# Changes to a minibinder against a bacterial MOSC domain-containing protein

Target sequence: MSVMKKVVALFIAEDGEAPMQAVDTVQLESGKGIVGDRYYHDKGTFSEKLAGLPDRELTLIESEKIADFNQTFGFDFSSGDFRRNIVTEGVDLNSLVDQEFSIGAVRLRGIRLCEPCAHLAGVLVPELLPGMVHKAGLRAQILEDGLINISDPIQI

Starting binder: RKRRLIRRYKRLRRKLRRLKKEAKPKSQDWYLLQTLIDSAEYMIKKIKNIKENEDAEKQYKIAEFLFETIKQLYEDVKEKLKNQ

Predicted complex (target, then binder):
């Protein structure tokens, strides 16, 4: 049986230092990001003329890549520890760079890979940097406003 | 040790910046190189702030591990771009 392409977890954080909070639903706004998330407000702007960069709106990571990292390096980090918004199952996120795809009724475009940085490696473990290159997720642009829920299907 | 490691990171940052100019703008290699530049800059600041106490050795070992990792990634991208 093939694995369905779906959302398995959703996370937001109020600011860059706040813990990621698991949520069941997120509201996406084109040009801005996820309502309530740190990147929605990240430029210090609650101003009405906030213009988000397309590659800062939304981040995704494969649950499989998290599991592989934990198994390979002997850790048990939870999916929220990687500080991405959407955790997926059954989808090759790297293949979505420059591609449109949908989650539920929401249209998205993959922009670039999320690469591990020394800051996150310092917060978690240094092995993150060599262990998660090209495996740490996808940054996406929101093309249409909408809601994403846990278990929503992902269609390429 | 601190001063030498900072000098090594600064040299690597220069190499990364130079190599980024050879990568196609907004390609995945270009974005990776930018992430490595940002990481080198972050580590320079972290190393400058290492207090010479009982935790210093652990912090230096982490900084040296990350240096070698970034250097290897630089070499991998450099080789990849040479073959394009």
């Amino acid at each position: 049986m093939s694995v369905m392409k779906k959302v398995v977890a959703l996370f937001i954080a109020e600011d860059g230092e706040a813990p990621m909070q698991a949520v069941d639903t997120v509201q996406l706004e084109s040009g801005k990001g996820i309502v309530g998330d740190r990147y929605y407000h990240d430029k210090g702007t609650f101003s009405e003329k906030l213009a988000g960069l397309p590659d800062r709106e939304l981040t995704l990571i494969e649950s499989e890549k998290i599991a592989d990292f934990n198994q390979t390096f002997g850790f048990d980090f939870s999916s929220g520890d990687f500080r991405r918004n959407i955790v997926t199952e059954g989808v090759d996120l790297n293949s979505l760079v420059d591609q449109e795809f949908s989650i539920g009724a929401v249209r998205l475009r993959g922009i670039r890979l999320c690469e591990p940085c020394a800051h996150l490696a310092g917060v978690l473990v240094p092995e993150l940097l060599p262990g998660m290159v090209h495996k740490a997720g996808l940054r996406a642009q929101i093309l249409e406003d909408g809601l994403i829920n846990i278990s929503d299907p992902i269609q390429i | 040790r601190k001063r030498r490691l900072i000098r090594r990171y600064k040299r690597l940052r220069r190499k990364l910046r130079r190599l980024k100019k050879e990568a196609k703008p907004k390609s995945q290699d270009w974005y990776l190189l930018q992430t490595l530049i940002d990481s080198a800059e972050y580590m320079i600041k972290k190393i400058k702030n290492i207090k010479e106490n009982e935790d210093a050795e652990k912090q230096y070992k982490i900084a040296e591990f990350l240096f070698e990792t970034i250097k290897q990634l630089y070499e991998d991208v450099k080789e990849k771009l040479k073959n394009q």

Every structure and outcome here reflects how a prediction model saw the interface, and none was measured in a lab.

## Round 1: tyrosine in place of Leu66

With tyrosine in place of Leu66, the binder scored far below the starting design, which remained the baseline. On the binder's third helix, leucine had rested against target Pro126 and Leu129. Tyrosine kept Pro126 and hydrogen-bonded to the backbone of target Ala121, but left Leu129. The new bond was apparently a poor exchange for leucine's nonpolar fit.

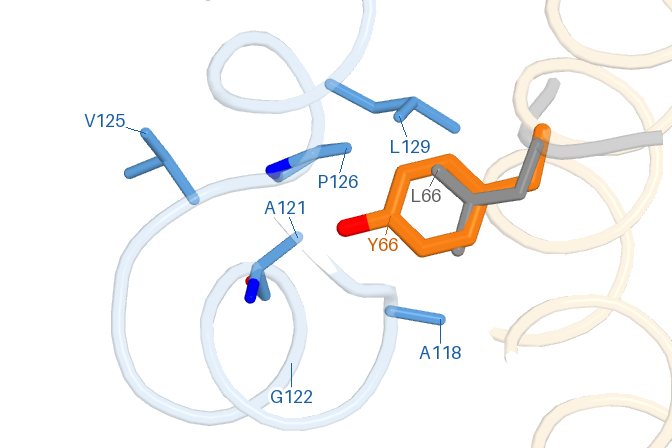
Tyrosine (orange) in place of binder Leu66 (gray), with target residues including Ala121, Pro126 and Leu129 in blue. The close-ups each come from a single predicted structure, whose polar contacts are dashed; only those that persist from model to model count as bonds in the text.

## Round 2: arginine in place of Gln28

Arginine in place of Gln28, on the binder's second helix, improved the modelled interface and was carried forward. Glutamine had touched target Val97 and Arg112 and hydrogen-bonded to the Leu113 backbone. Arginine lay against target Leu113 and His134, while binder Leu32 gained contact with target Val133. The longer side chain may have helped this end of the helix settle.

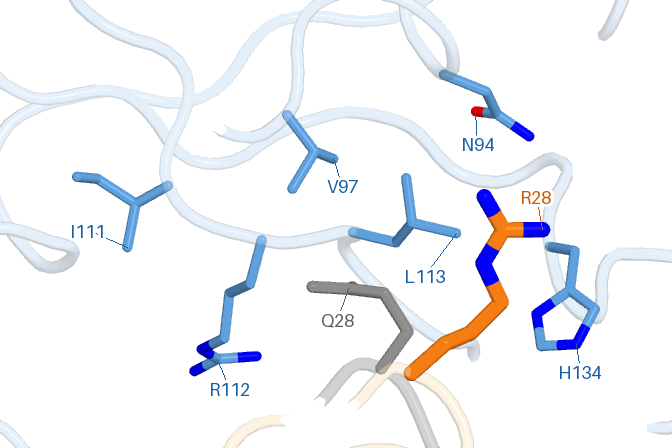
Arginine in place of binder Gln28, with target Val97, Arg112, Leu113 and His134.

## Round 3: lysine in place of Ile62

Lysine in place of the binder's Ile62 was expected to reduce affinity and was dropped. Both side chains reached from the third helix to target Pro126, so the contacts did not explain the loss. A branched hydrocarbon may suit the proline ring better than a flexible, charged chain.

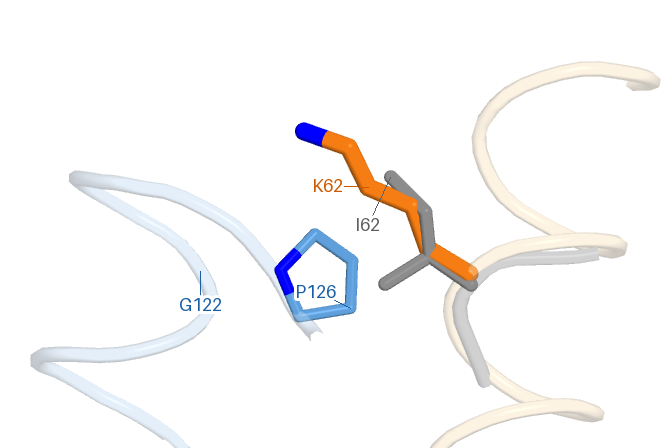
Lysine in place of binder Ile62, with target Gly122 and Pro126.

## Round 4: tryptophan in place of Arg28 and Ser39, valine in place of Thr69

A binder with tryptophan in place of both Arg28 and Ser39, and valine in place of Thr69, scored below the baseline. Trp28 kept target Leu113 but lost His134. Trp39 hydrogen-bonded to the target backbone at Pro116 instead of Ala118 and reached Cys117 and Leu129, while Val69 kept threonine's partners.

The binder shifted, separating its Leu32, Thr35 and Met43 from target Glu115, Cys117 and Ala118, respectively. The bulky rings may have displaced the second helix, though no change was tested alone.

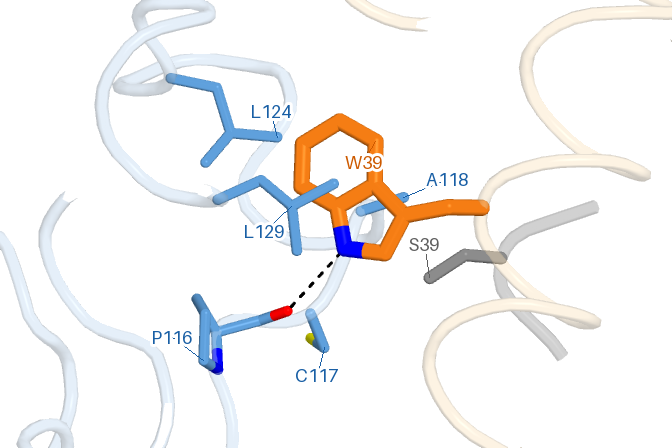
Tryptophan in place of binder Ser39, with target Pro116, Cys117, Ala118 and Leu129.

## Round 5: phenylalanine in place of Leu32

Phenylalanine in place of Leu32, on the binder's second helix, scored above the baseline and joined Arg28 in the design. Like leucine, it touched target Glu115, Val133 and His134, so its broad ring may simply have filled that space better. Nearby, binder Arg28 moved from target Leu113 to Val97.

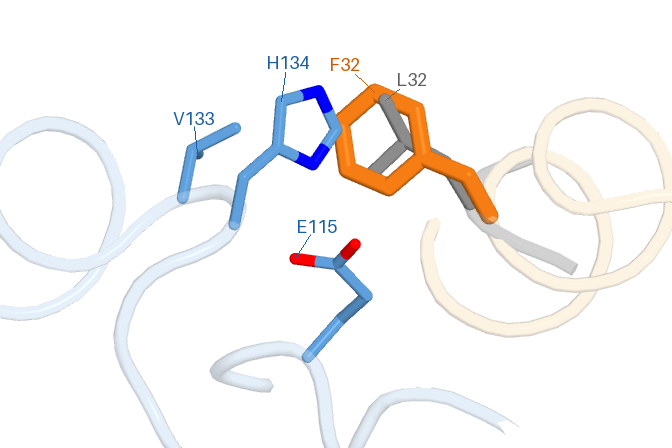
Phenylalanine in place of binder Leu32, with target Glu115, Val133 and His134.

## Round 6: arginine in place of Leu36

With arginine in place of the binder's Leu36, the modelled interface deteriorated sharply, and the baseline stood. Leucine, on the second helix, had no lasting contact with the target, whereas arginine hydrogen-bonded to the backbone of target Pro116. That gain left the result unexplained, though an unbalanced charge near the interface could have been costly.

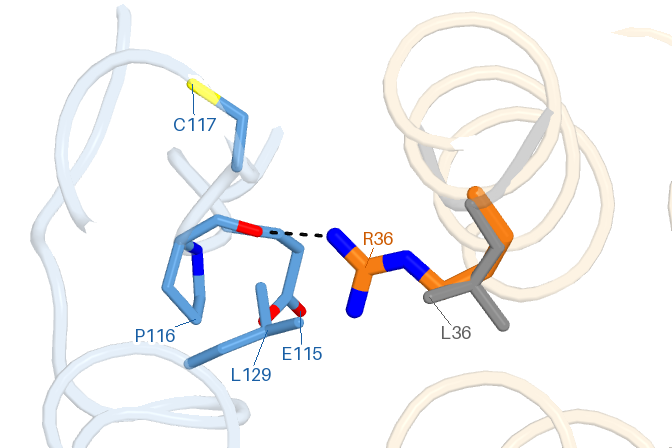
Arginine in place of binder Leu36, with target Glu115, Pro116 and Cys117.

## Round 7: tryptophan in place of Phe65

Tryptophan in place of Phe65, on the binder's third helix, was expected to reduce affinity greatly. It preserved phenylalanine's contacts with target Pro126 and Pro130 and also reached Glu127. No lost contact accounted for the drop; perhaps the larger ring fitted the prolines less comfortably.

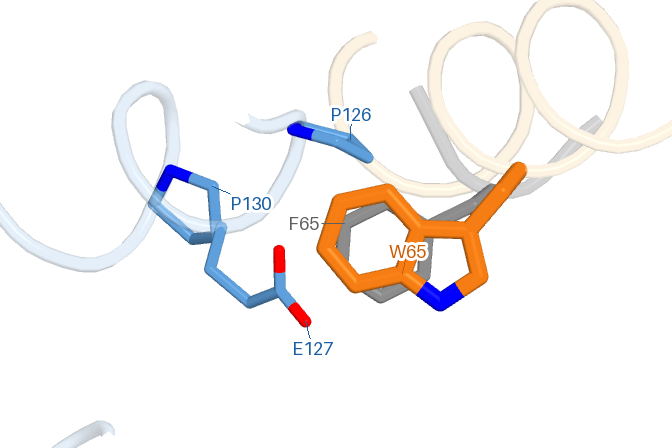
Tryptophan in place of binder Phe65, with target Pro126, Glu127 and Pro130.

## Round 8: isoleucine in place of Thr69

Isoleucine in place of the binder's Thr69 scored below the baseline. Either residue sat on the third helix against target Leu129 and Pro130, so the contacts offered no clear cause. Although both partners are nonpolar, giving up the hydroxyl for more hydrocarbon did not help.

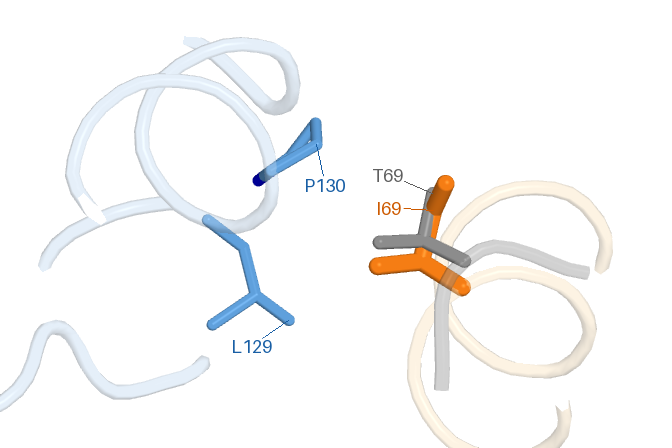
Isoleucine in place of binder Thr69, with target Leu129 and Pro130.

## Round 9: tyrosine in place of Thr69

Tyrosine in place of binder Thr69 made the modelled interface deteriorate severely. It still met target Leu129 and Pro130, but binder Ile70 lost target Leu129, and binder Leu73 lost target Val133. The large ring probably held its neighbours on the helix away from the surface.

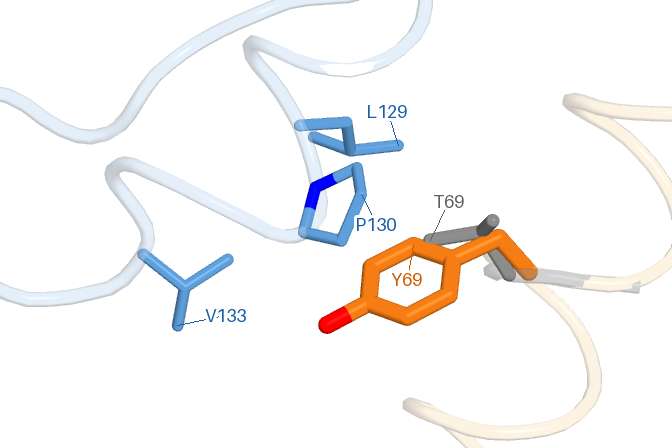
Tyrosine in place of binder Thr69, with target Leu129, Pro130 and Val133.

## Round 10: tyrosine in place of Leu66

Tyrosine in place of Leu66, now in a binder carrying Arg28 and Phe32, was expected to reduce affinity. This time it retained target Pro126 and Leu129 and added Ala118 and Ala121, without the earlier hydrogen bond. Losing Leu129 therefore could not explain both tyrosine results, and leucine's smaller, wholly nonpolar shape seemed the likelier advantage.

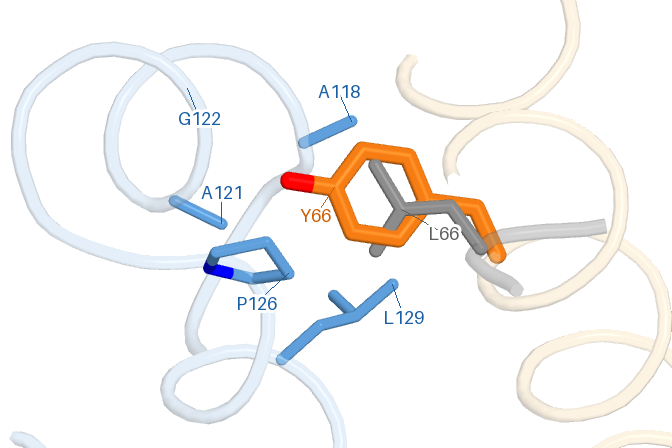
Tyrosine in place of binder Leu66, with target Ala118, Ala121, Pro126 and Leu129.

## Round 11: methionine in place of Tyr42, isoleucine in place of Phe65, valine in place of Thr69

Methionine in place of Tyr42, isoleucine in place of Phe65 and valine in place of Thr69 together scored below the baseline. Binder Met42 kept target His119 but traded Ala118 for Phe46. Binder Ile65 lost target Pro130, and binder Val69 retained threonine's contacts.

Elsewhere, binder Lys46 gained a hydrogen bond to target His119, binder Ile62 left target Pro126, and binder Arg28 moved from target Asn94 and Val97 to Leu113 and His134. Removing the aromatic rings may have loosened the fit, but the effects could not be separated.

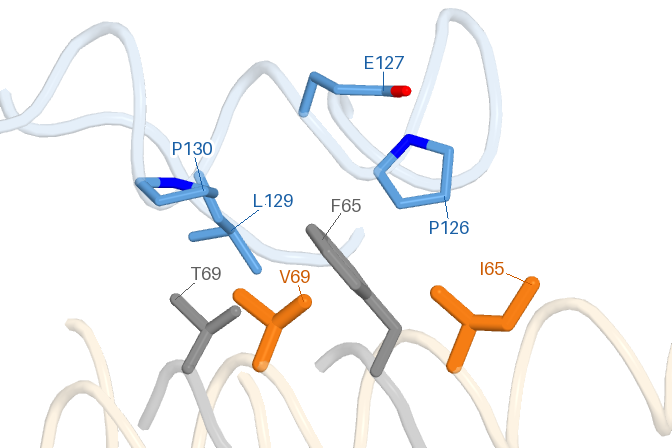
Valine in place of binder Thr69 and isoleucine in place of Phe65, with target Pro126, Leu129 and Pro130.

## Round 12: asparagine in place of Arg28, glycine in place of Phe65, alanine in place of Leu73

The binder with asparagine in place of Arg28, glycine in place of Phe65 and alanine in place of Leu73 scored far below the baseline. It could not be placed reliably on the target. Previously, Arg28 had engaged target Asn94 and Val97, Phe65 had covered target Pro126 and Pro130, and Leu73 had met target Val133. Shortening them all probably removed too much contact surface, and glycine can also weaken a helix.

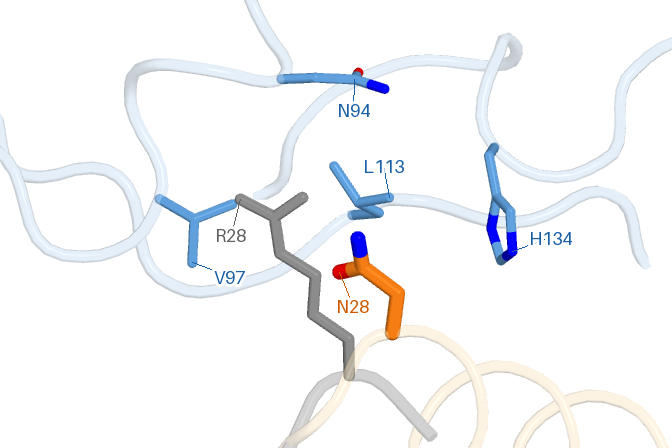
Asparagine in place of binder Arg28, with target Asn94, Val97, Leu113 and His134.

## Round 13: glutamate in place of Ile70

With glutamate in place of Ile70 on the binder's third helix, the modelled interface deteriorated. Isoleucine had leaned on target Leu129, which glutamate only grazed, and binder Thr35 lost target Cys117. A carboxylate favors water and was probably a poor partner for the target's leucine.

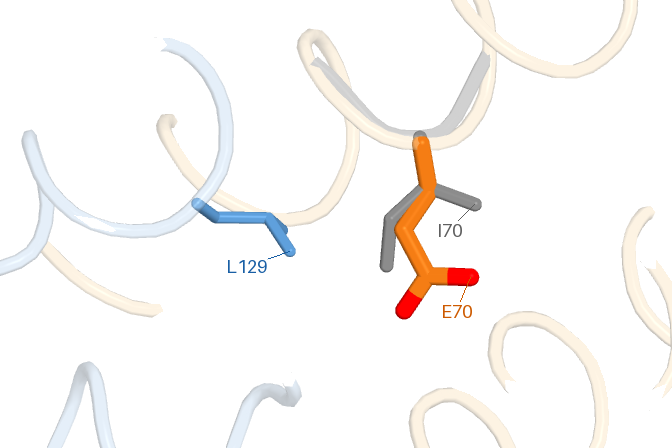
Glutamate in place of binder Ile70, with target Leu129.

## Round 14: tyrosine in place of Thr35

Tyrosine in place of Thr35, on the binder's second helix, was expected to reduce affinity substantially. It kept target Glu115 but exchanged Cys117 for Pro116, hydrogen-bonding to that backbone. Binder Ser39 lost both its hydrogen bond and its packing with target Ala118, and binder Ile70 left target Leu129. The ring seemed too large to fit without disturbing other contacts.

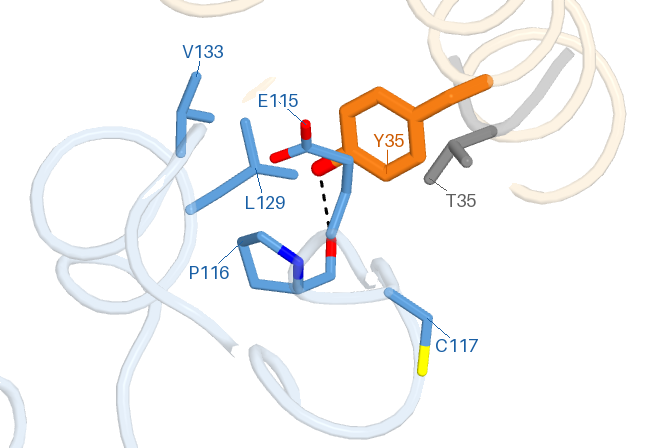
Tyrosine in place of binder Thr35, with target Glu115, Pro116, Cys117 and Leu129.

## Round 15: leucine in place of Phe32, proline in place of Tyr42, valine in place of Leu66

Given leucine in place of Phe32, proline in place of Tyr42 and valine in place of Leu66, the binder scored far below the baseline. It also docked differently. Leu32 retained only target Val133, Pro42 met target Pro126 instead of Ala118 and His119, and Val66 moved from target Pro126 and Leu129 to Phe73 and Glu127. Proline may have distorted the second helix, although its share of the loss was not isolated.

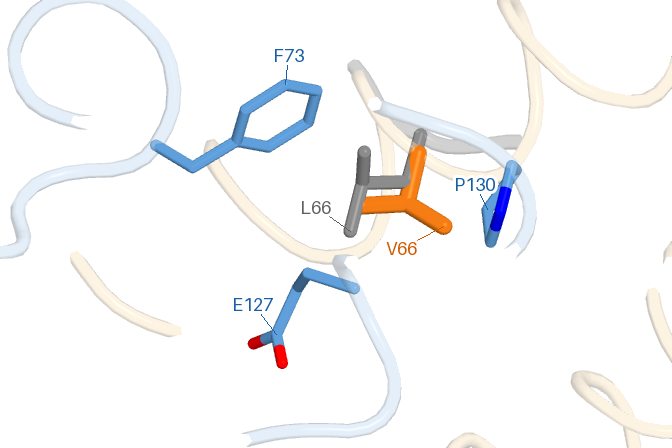
Valine in place of binder Leu66, with the old binder overlaid on the new pose beside target Phe73, Glu127 and Pro130.

## Round 16: arginine in place of Leu36, aspartate in place of Ser39, lysine in place of Glu64

Arginine in place of Leu36, aspartate in place of Ser39 and lysine in place of Glu64 were together expected to enhance affinity, and all entered the baseline. Binder Arg36 again hydrogen-bonded to the target's Pro116 backbone. Binder Asp39 preserved serine's packing and backbone hydrogen bond at target Ala118 and added Cys117. Position 64 had no stable target contact before or after, and binder Thr35 lost target Glu115 and Cys117.

Arg36 alone had scored far below this same baseline, so its companions mattered. Asp39, about a helical turn away, may have balanced its charge, but a contribution from Lys64 could not be excluded.

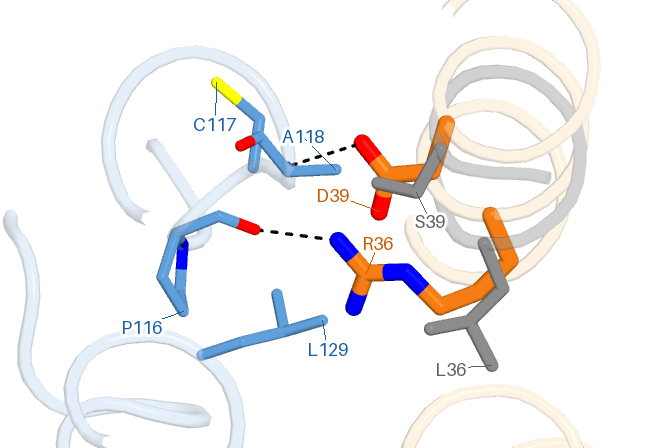
Aspartate in place of binder Ser39 and arginine in place of Leu36, with target Pro116, Cys117 and Ala118.

## Round 17: glutamine in place of Arg28

Glutamine in place of binder Arg28, a return to the starting residue, scored about level with the baseline, so arginine stayed. Arginine had touched target Val97 and hydrogen-bonded to the Asn94 backbone; glutamine touched target Arg112 and bonded to the Leu113 backbone. The arrangements seemed comparable, suggesting that arginine's earlier advantage depended on the rest of the binder.

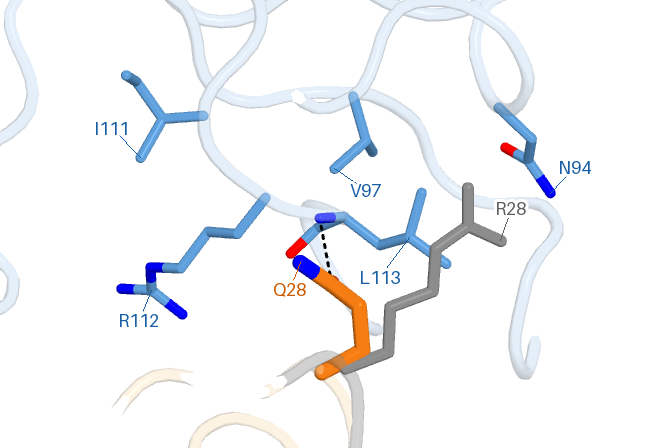
Glutamine in place of binder Arg28, with target Asn94, Val97, Arg112 and Leu113.

## Round 18: valine in place of Leu66

With valine in place of binder Leu66 as the only change, the modelled interface deteriorated. Valine kept target Leu129 but no longer reached Pro126, and binder Ile70 lost its own contact with target Leu129. The side chain was probably too short to span this patch.

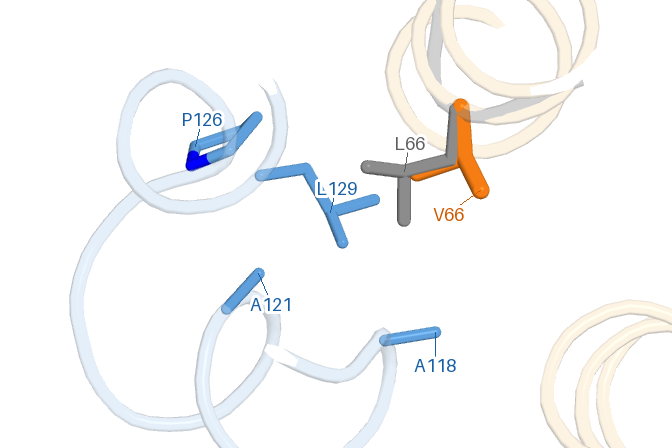
Valine in place of binder Leu66, with target Ala118, Ala121, Pro126 and Leu129.

## The final design

The best design came from round 16 and scored far above the start, with a confidently predicted interface. It carried Arg28, Phe32, Arg36, Asp39 and Lys64 as its changes.

Final binder: RKRRLIRRYKRLRRKLRRLKKEAKPKSRDWYFLQTRIDDAEYMIKKIKNIKENEDAEKQYKIAKFLFETIKQLYEDVKEKLKNQ

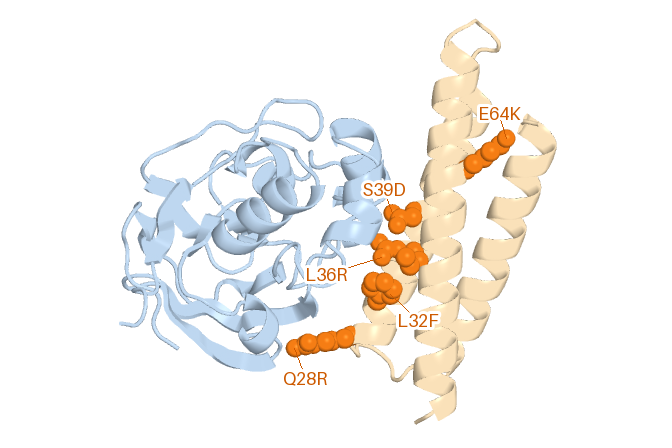
The final complex, with the target pale blue, the binder pale orange and side chains that differ from the start as orange spheres.

## What the predictions favored

On the binder's third helix, the predictions favored a close, mostly nonpolar fit to target Pro126, Leu129, Pro130 and Val133, supplied by Ile62, Phe65, Leu66, Thr69, Ile70 and Leu73. Leucine beat both tyrosine and valine at 66, phenylalanine beat tryptophan at 65, and the small threonine beat isoleucine and tyrosine at 69.

On the second helix, they favored an aromatic Phe32 against target Glu115, Val133 and His134, along with polar side chains that reached the target's backbone. These were arginine or, in the final setting, glutamine at 28, and Arg36 with Asp39, a pair supported only in combination with Lys64. Binder Tyr31 rested on target Arg112, binder Tyr42 and Met43 covered target Ala118, and binder Glu41 formed a salt bridge with target Lys49, though none of these was tested alone.

The predictions argued against lysine at 62, glutamate at 70, bulky rings at 35 or 69, and Arg36 on its own. They also disfavored combinations that trimmed several contact residues or included proline in the second helix. An added hydrogen bond was not enough by itself, especially where existing packing was lost.